# Fitting a minibinder to an Asp/Glu racemase

How does a small protein grip a surface where greasy side chains, acidic groups and exposed backbone lie side by side? Hydrophobic patches favor burial, while polar groups give up their water at a cost unless they find a new partner. This site on an Asp/Glu racemase from Bacillales poses that problem to a 94-residue minibinder.

Target sequence: MKLACLHAHHSNIEYIESALVSYEIELVHFVDPGLVNRVTHDTSFCISDAQQKVKEQIEWISKSNVDAILITCTNYVALLNEADHLLSIPIIKIDEPFFEVIASIDEPQVILFTNPATVEGTLDRLNNYLSDRHKNIEMDVVIIEDSFELLMQGLSEKYNEAISKCIHKLLEAENKIISVAQLSMVNASIQVEKETSITVINPLHTLIDSLAIQLNLKHK

Starting binder: MSEEERYEMMESIGRRGAELLRHNGLEAELEEVSDDRAVLRIIDLNGEEEEATATYDEEENEVTIESDIENEFLFFNVRSAIMGSFRLIISRYR

The two are predicted to dock like this:
């Protein structure tokens, strides 16, 4: 089994590699941080140009003798055209397994963020996912104050501590199912799960569980 | 919420929104503030100046964004920064 991973940022490589280390799978990584930067800063580069570039990338990657393509950048997902990505191999979008688990839970939920700039995009995609499935879920949104600065400064231990502290407070104060919305929050959420034995939904484990089923992955 | 509190809220939204945009590599500054408006000046890497206005409706407890930005991805980044800032900051005034 060979999985191609398309990223906008190289930091996502480590998250995917670490999460799949126990499975019999080969990973091939493709990283292009320039597309999002160009669509944002180059007024001559319109949305149709960006869509064409993503299409060309997916077609090129599909010829790399791979069995599936994972897209970890939600901006790339937003640029996909359904007709263009009807390939002979599956395309897996990083946040759809996460949304599927959220949609399956009828209990009150809270979703946590650290980067305010990512909230609207994630909620737009989640709400579209739920609407398409005729789901109405009670969801609170919490942005963990002052934590994004820690991430930007590279203070990963303090960043993880801030996230863990917020999750612990929520578990003590409320009877809600907790999700973390960002890959950078996953390590902290896993540590809280270990300490409390209470599940914290995250986009990495939901993705891995979906991949294991969809691609019939075997443990090493 | 008092007029002074709304002004402080709008100033905070504008400052935080500009900070998030600067993190994404854009020149951005809070240009104007009132008790229901924050105006951001944005300069992209091509040197083009854009303006975005966040307007607060106290009755609906909502912010709307108006701009002359034609690039859809630039507008999405501006909207996301401002709306994310609003979500963070409004919680302080409940």
């Amino acid at each position: 089994m060979k999985l191609a991973c398309l990223h906008a940022h190289h930091s996502n490589i480590e998250y995917i590699e670490s999460a799949l280390v126990s499975y019999e799978i080969e990973l091939v990584h493709f990283v292009d941080p320039g597309l999002v930067n160009r669509v944002t800063h180059d007024t001559s580069f319109c949305i149709s140009d960006a869509q064409q570039k993503v299409k060309e990338q997916i077609e090129w990657i599909s010829k790399s003798n791979v069995d599936a393509i994972l897209i970890t950048c939600t901006n790339y997902v937003a640029l996909l055209n359904e007709a263009d990505h009807l390939l002979s191999i599956p395309i897996i979008k990083i946040d759809e397994p996460f949304f599927e688990v959220i949609a399956s839970i009828d209990e009150p939920q809270v979703i946590l963020f650290t980067n305010p700039a990512t909230v609207e995009g994630t909620l737009d995609r989640l709400n579209n996912y739920l609407s398409d499935r005729h789901k109405n879920i009670e969801m609170d949104v919490v942005i963990i104050e002052d934590s994004f600065e820690l991430l930007m400064q590279g203070l990963s231990e303090k960043y993880n501590e801030a996230i863990s502290k917020c999750i612990h407070k929520l578990l003590e104060a409320e009877n809600k199912i907790i999700s973390v919305a960002q890959l950078s929050m996953v390590n902290a959420s896993i540590q809280v799960e270990k300490e409390t034995s209470i599940t914290v939904i995250n986009p990495l484990h939901t993705l891995i569980d979906s991949l294991a089923i969809q691609l019939n992955l075997k443990h090493k | 919420m008092s007029e002074e509190e709304r002004y402080e809220m709008m100033e905070s939204i504008g400052r935080r929104g500009a900070e998030l945009l600067r993190h994404n590599g854009l020149e951005a500054e809070l240009e104007e503030v009132s008790d229901d408006r924050a105006v951001l000046r944005i300069i992209d890497l091509n040197g083009e100046e854009e303006e975005a206005t966040a307007t607060y409706d106290e009755e609906e407890n909502e912010v709307t964004i108006e701009s002359d930005i034609e690039n859809e991805f630039l507008f999405f980044n501006v909207r996301s920064a401002i709306m994310g800032s609003f979500r963070l900051i409004i919680s302080r005034y409940r």

Each variant is made from the working design, the best so far, and its mutations are kept only if it comes out ahead. All structures and changes in binding here are computed predictions, with no measurement to confirm them.

## L45→K and E48→K

Placing lysines at binder loop position 45 and third-strand position 48 is expected to hurt badly. L45 rests against target H41, whereas E48 has no lasting partner, and the variant has no reliably predicted binding mode. The shift toward positive charge may be responsible, but the two mutations cannot be separated.

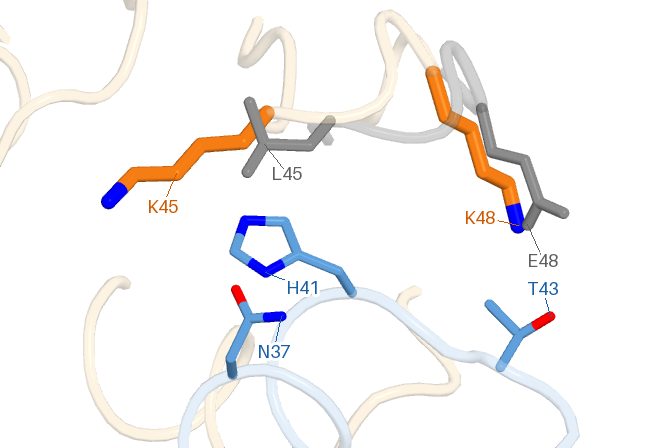
L45→K and E48→K near target N37, H41 and T43, with old side chains in gray, new ones in orange and target residues in blue. Each close-up shows one of several predicted models, with close polar atoms joined by dashes; some don't hold up in repeat predictions, and the text doesn't count them.

## N71→K

The loop mutation N71→K is expected to hurt a great deal. Binder N71 only grazes target V39, D42, T43 and F45, yet with lysine there the binder cannot be placed with confidence. A short, neutral amide may fit where a long, charged chain does not.

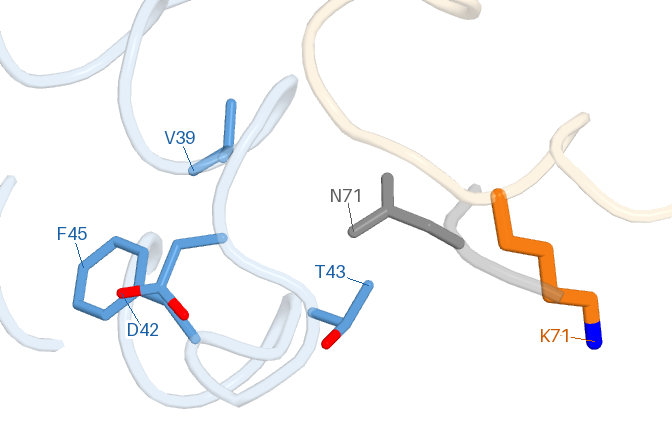
N71→K laid onto the earlier design's pose, beside target V39, D42, T43 and F45.

## F73→M

In the second helix, F73→M is expected to make little difference, so phenylalanine stays. Its ring lies against target V39, I47 and L79, while methionine keeps V39 and trades the others for N75. Elsewhere, binder L45 reaches target D42, and binder D44 hydrogen-bonds to the backbone of target T43 while nearing the like-charged D42. A flexible hydrophobic chain seems an adequate substitute for the ring.

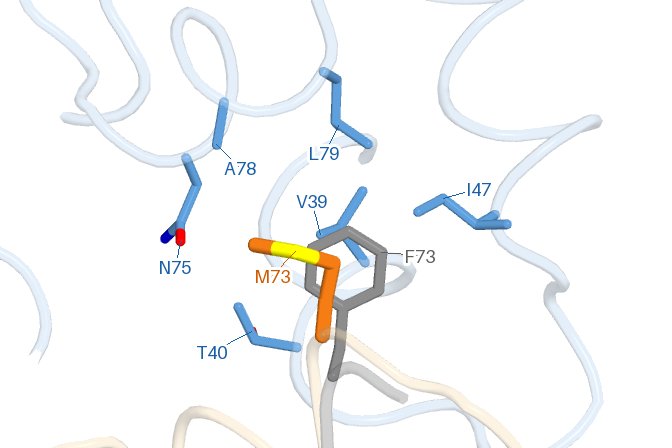
F73→M among target V39, I47, N75 and L79.

## R16→Q and H23→N

Together, these first-helix mutations are expected to hurt severely. Binder R16 forms a salt bridge with target E149, and H23 leans on target F148 and M152. With two neutral amides in their place, no convincing complex emerges. Asparagine plausibly covers that hydrophobic pair less well than a histidine ring, though either mutation could contribute.

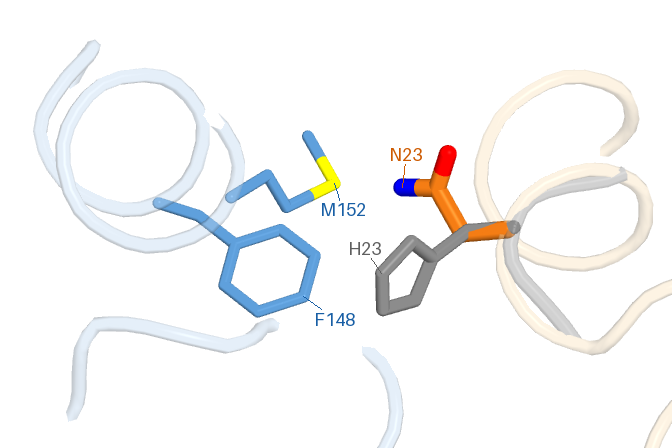
H23→N overlaid on the earlier design's pose, with target F148 and M152.

## E72→S and G84→L

Making E72→S and G84→L in the second helix is expected to hurt heavily. Binder E72 only skims target I47, and G84 just meets target P116 and I143, yet the variant finds no dependable fit. Glycine may let the helix approach closely, in which case leucine would act as a wedge, although E72→S may share the blame.

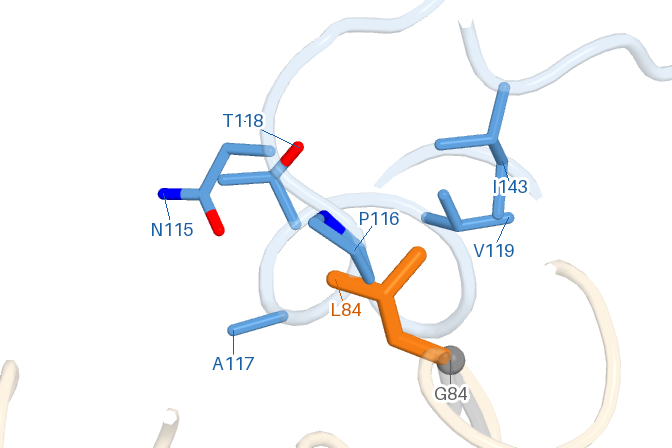
G84→L laid onto the earlier design's pose, among target P116, A117, V119 and I143.

## L20→V

Shortening this first-helix leucine to valine is expected to hurt greatly. Binder L20 nestles against target P116, A117 and F148, and the variant's placement becomes uncertain. Valine is still hydrophobic, but it has less reach and is less comfortable in a helix, so it probably leaves this patch poorly filled.

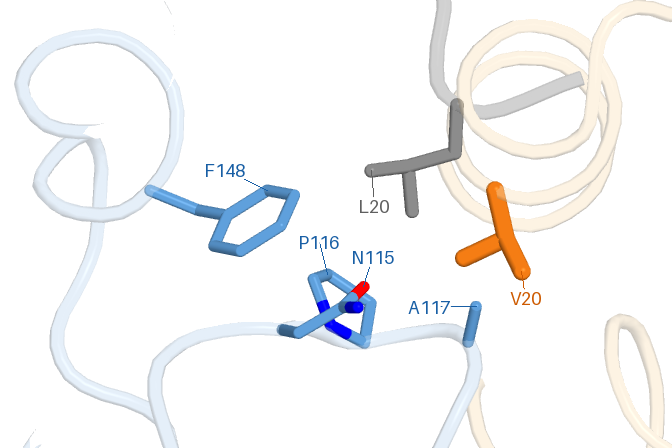
L20→V against target P116, A117 and F148.

## L45→N

Back in the loop, L45→N is expected to leave binding about the same, and it is not kept. Like leucine, asparagine touches target H41. It also hydrogen-bonds to that residue's backbone through both its side chain and its own backbone. The position apparently accepts a neutral polar residue, so lost greasiness alone is unlikely to explain the double-lysine result.

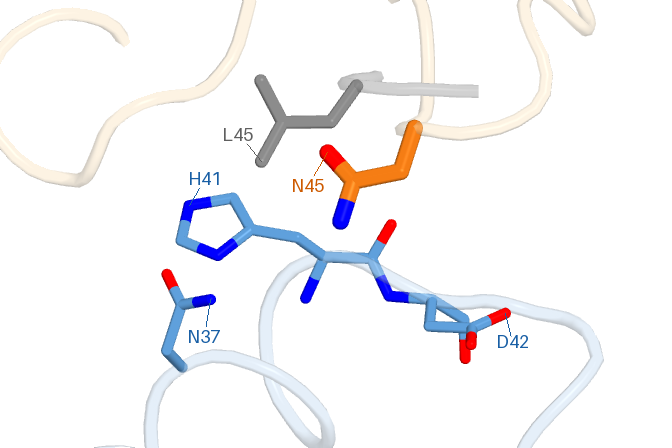
L45→N beside target N37, H41 and D42.

## L26→V and R79→V

Valines at loop position 26 and second-helix position 79 are expected to hurt sharply. Binder L26 contacts target H41, and binder R79 pairs with target E120 and D124. The variant yields no dependable bound structure. Valine cannot make salt bridges and has less reach than leucine, and either loss might matter.

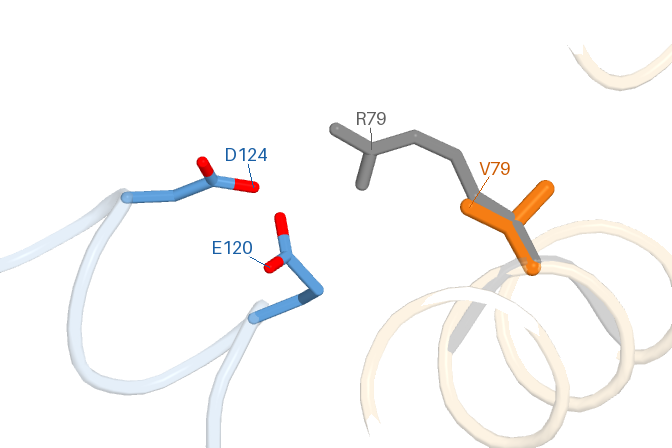
R79→V laid onto the earlier design's pose, facing target E120 and D124.

## E72→R and R87→K

These second-helix mutations are expected to hurt heavily. Binder E72 only brushes target I47, while R87 lies along target V119 and forms a salt bridge with E120. After the change, the binder has no clear position on the target. Lysine keeps the charge but lacks arginine's flat, hydrogen-bonding head, although the charge reversal at 72 could equally be at fault.

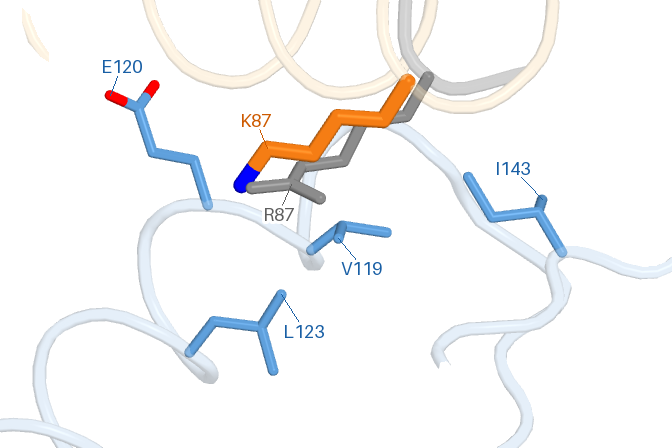
R87→K near target V119, E120, L123 and I143.

## N24→Q and L74→M

Combining N24→Q in the first helix with L74→M in the second is expected to help greatly, and this variant becomes the working design. Binder N24 hardly reaches target H41, but Q24 hydrogen-bonds to it through the binder's backbone. Binder L74 only skims target T40, whereas M74 settles against T40, H41 and T43.

Methionine's longer, unbranched chain may follow this surface more closely, though the credit belongs to the pair. Binder D44 and L45 also gain the contacts seen with F73→M, where they bring no net benefit.

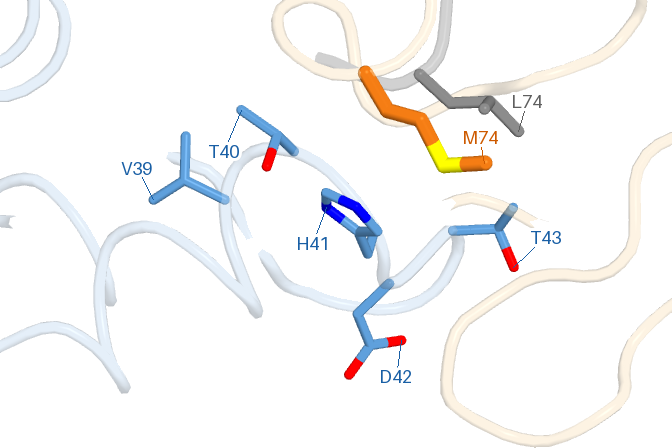
L74→M alongside target T40, H41, D42 and T43.

## N71→V and F73→Y

This pair, at the entrance to the second helix, is expected to hurt badly. In the working design, binder N71 now hydrogen-bonds to the backbone of target V39 and D42 and touches T43, while F73 sits among target V39, I47, A78 and L79. The variant gives no trustworthy complex. Valine's side chain cannot make those bonds, and tyrosine may push a hydroxyl into a greasy patch.

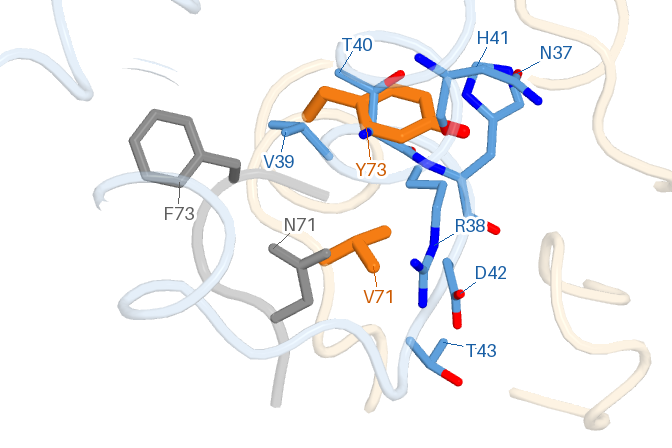
N71→V and F73→Y overlaid on the earlier design's pose, along target N37 through T43.

## D35→S and N71→H

The loop mutations D35→S and N71→H are expected to hurt. Binder position 35 has no consistent target contact before or after. H71 keeps the contact with target T43 and the bond to the backbone of D42, but bonds to the backbone of target F45 in place of V39.

Binder N46 gains a hydrogen bond to target S44, while binder L20, E50 and M74 lose touch with target A117, T43 and T40, respectively. The bulkier ring may be nudging the binder out of position.

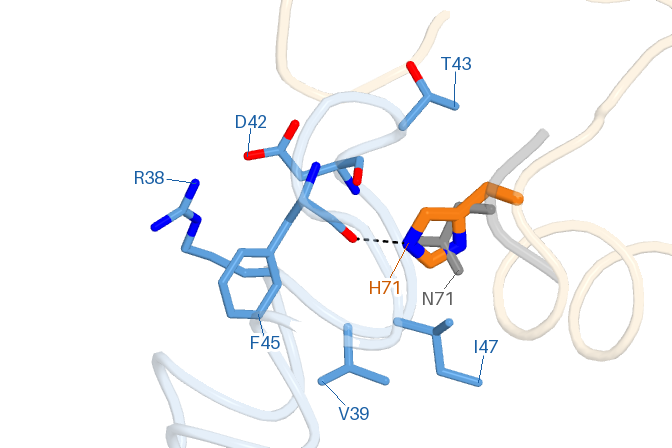
N71→H with target V39, D42, T43 and F45.

## G25→S and A81→M

Enlarging loop residue G25 to serine and second-helix residue A81 to methionine is expected to hurt severely. The originals make only glancing contact with target H41 and A117, respectively, and the variant has no reliable placement. Methionine may lack room, or the loop may need a bend that glycine makes most easily.

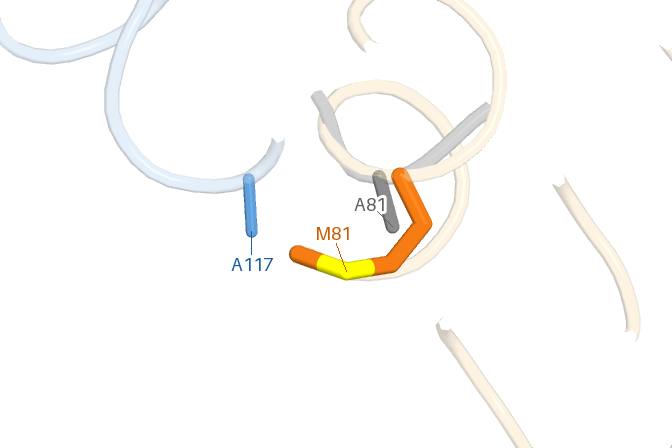
A81→M next to target A117.

## R16→M

In the first helix, R16→M is expected to help, and it joins the working design. The salt bridge to target E149 disappears, and methionine merely grazes target P116. Farther away, binder L45 gains contact with target N37, and binder M74 with target D42.

The local contacts do not explain the gain. The salt bridge appears dispensable, which casts suspicion on H23→N in the earlier pair without proving the case.

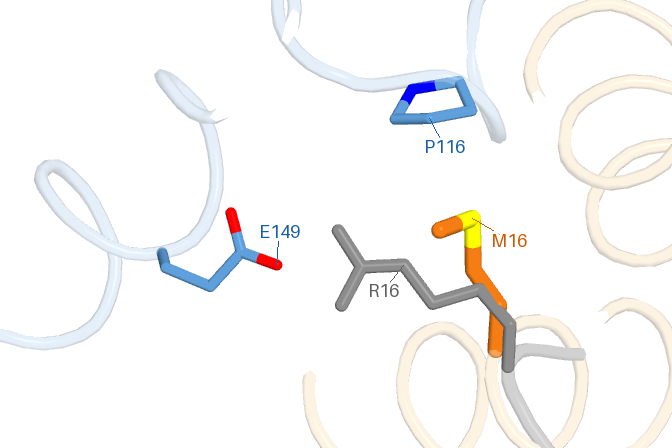
R16→M near target P116 and E149.

## L26→F and R92→Q

Pairing L26→F in a loop with R92→Q in the second helix is expected to hurt a great deal. F26 keeps target H41 and adds T40, which binder F73 also reaches. However, binder M74 loses both T40 and H41, and binder L45 loses target R38. The salt bridge from R92 to target E145 dwindles to a faint touch. The ring may displace M74, and the lost charge pair may add to the cost.

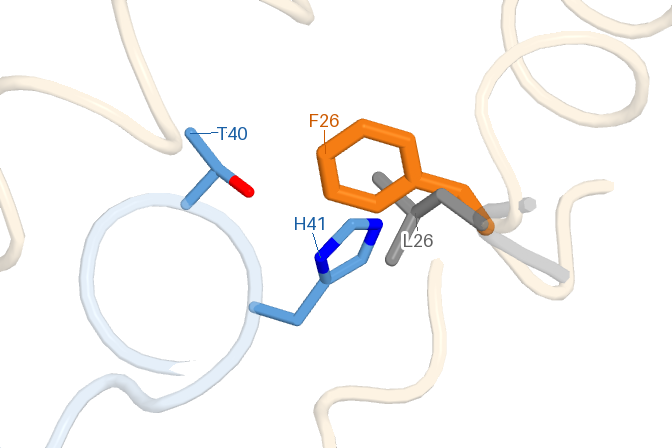
L26→F against target T40 and H41.

## Q24→W and S85→W

A tryptophan in each helix, at 24 and 85, is expected to hurt heavily. Binder Q24 makes its backbone hydrogen bond to target H41, and S85 lightly touches target P116. No credible bound arrangement is found for the variant, perhaps because one or both large rings have nowhere to go.

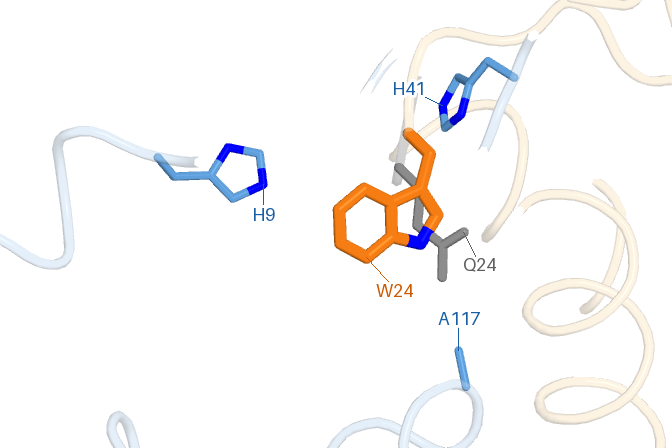
Q24→W overlaid on the earlier design's pose, with target H9, H41 and A117.

## G84→M

On its own, G84→M is expected to hurt greatly. The glycine just meets target P116 and I143, and methionine leaves the binding mode unresolved. The second helix probably passes too close to accept a large side chain here, which also fits the earlier leucine result.

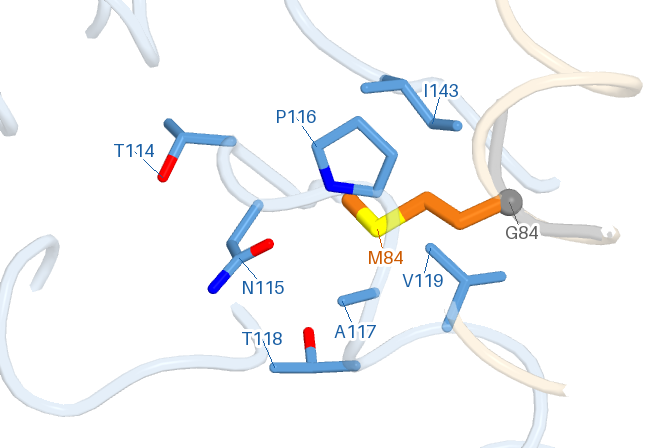
G84→M laid onto the earlier design's pose, among target N115, P116, V119 and I143.

## N77→D and L88→R

Adding these two charges to the second helix is expected to hurt sharply. Binder N77 brushes target T40 and H41, while L88 rests on target I143 and E145. No convincing complex survives. Arginine may cover I143 poorly despite the nearby acid, or aspartate may be costly to bury.

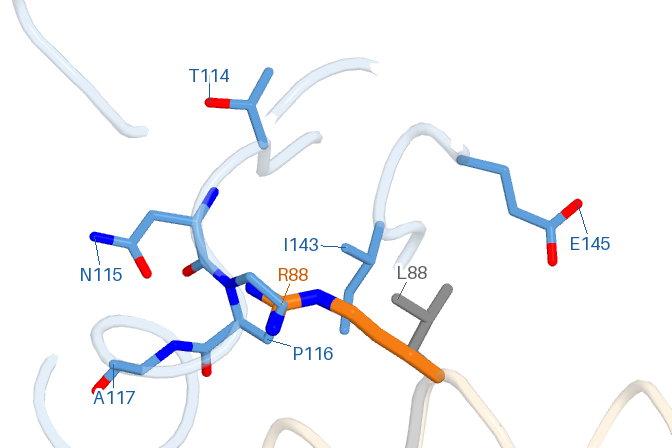
L88→R overlaid on the earlier design's pose, near target P116, I143 and E145.

## What this target wants

The best design carries R16→M, N24→Q and L74→M. Its interface is confidently modelled, and it is predicted to bind far better than the start.

Final binder: MSEEERYEMMESIGRMGAELLRHQGLEAELEEVSDDRAVLRIIDLNGEEEEATATYDEEENEVTIESDIENEFMFFNVRSAIMGSFRLIISRYR

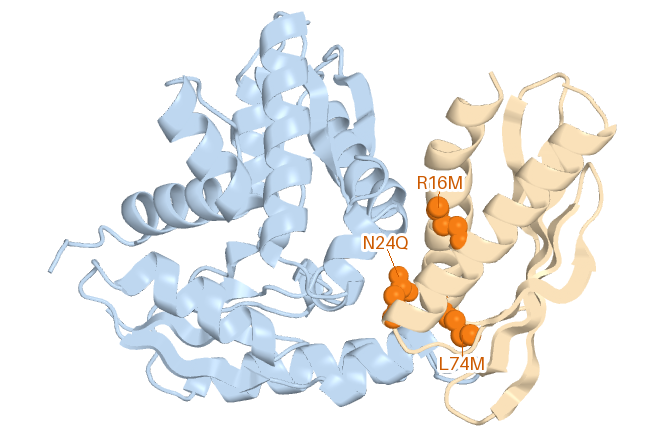
The final complex, with the target in pale blue, the binder in pale orange and side chains that differ from the start as orange spheres.

Around target V39 to T43, the predictions favor close packing combined with backbone hydrogen bonds. On the binder, that means a compact asparagine at 71, hydrophobic phenylalanine or methionine at 73, and Q24 together with M74. Position 45 accepts leucine or asparagine.

Near target P116 and F148, they favor leucine's full reach at binder position 20, and methionine over arginine at 16. Binder H23, L26 and L88 add packing, while R87 and R92 pair with target E120 and E145. These seem worth keeping, though each is changed only alongside another mutation. Binder F76 and M83 also line the interface but remain untested.

The clearest things to avoid are bulk at binder G84, valine at 20 and lysine at 71. Paired mutations also caution against enlarging G25, A81 or S85. In these predictions, a residue that scarcely contacts the target may simply have no room to grow.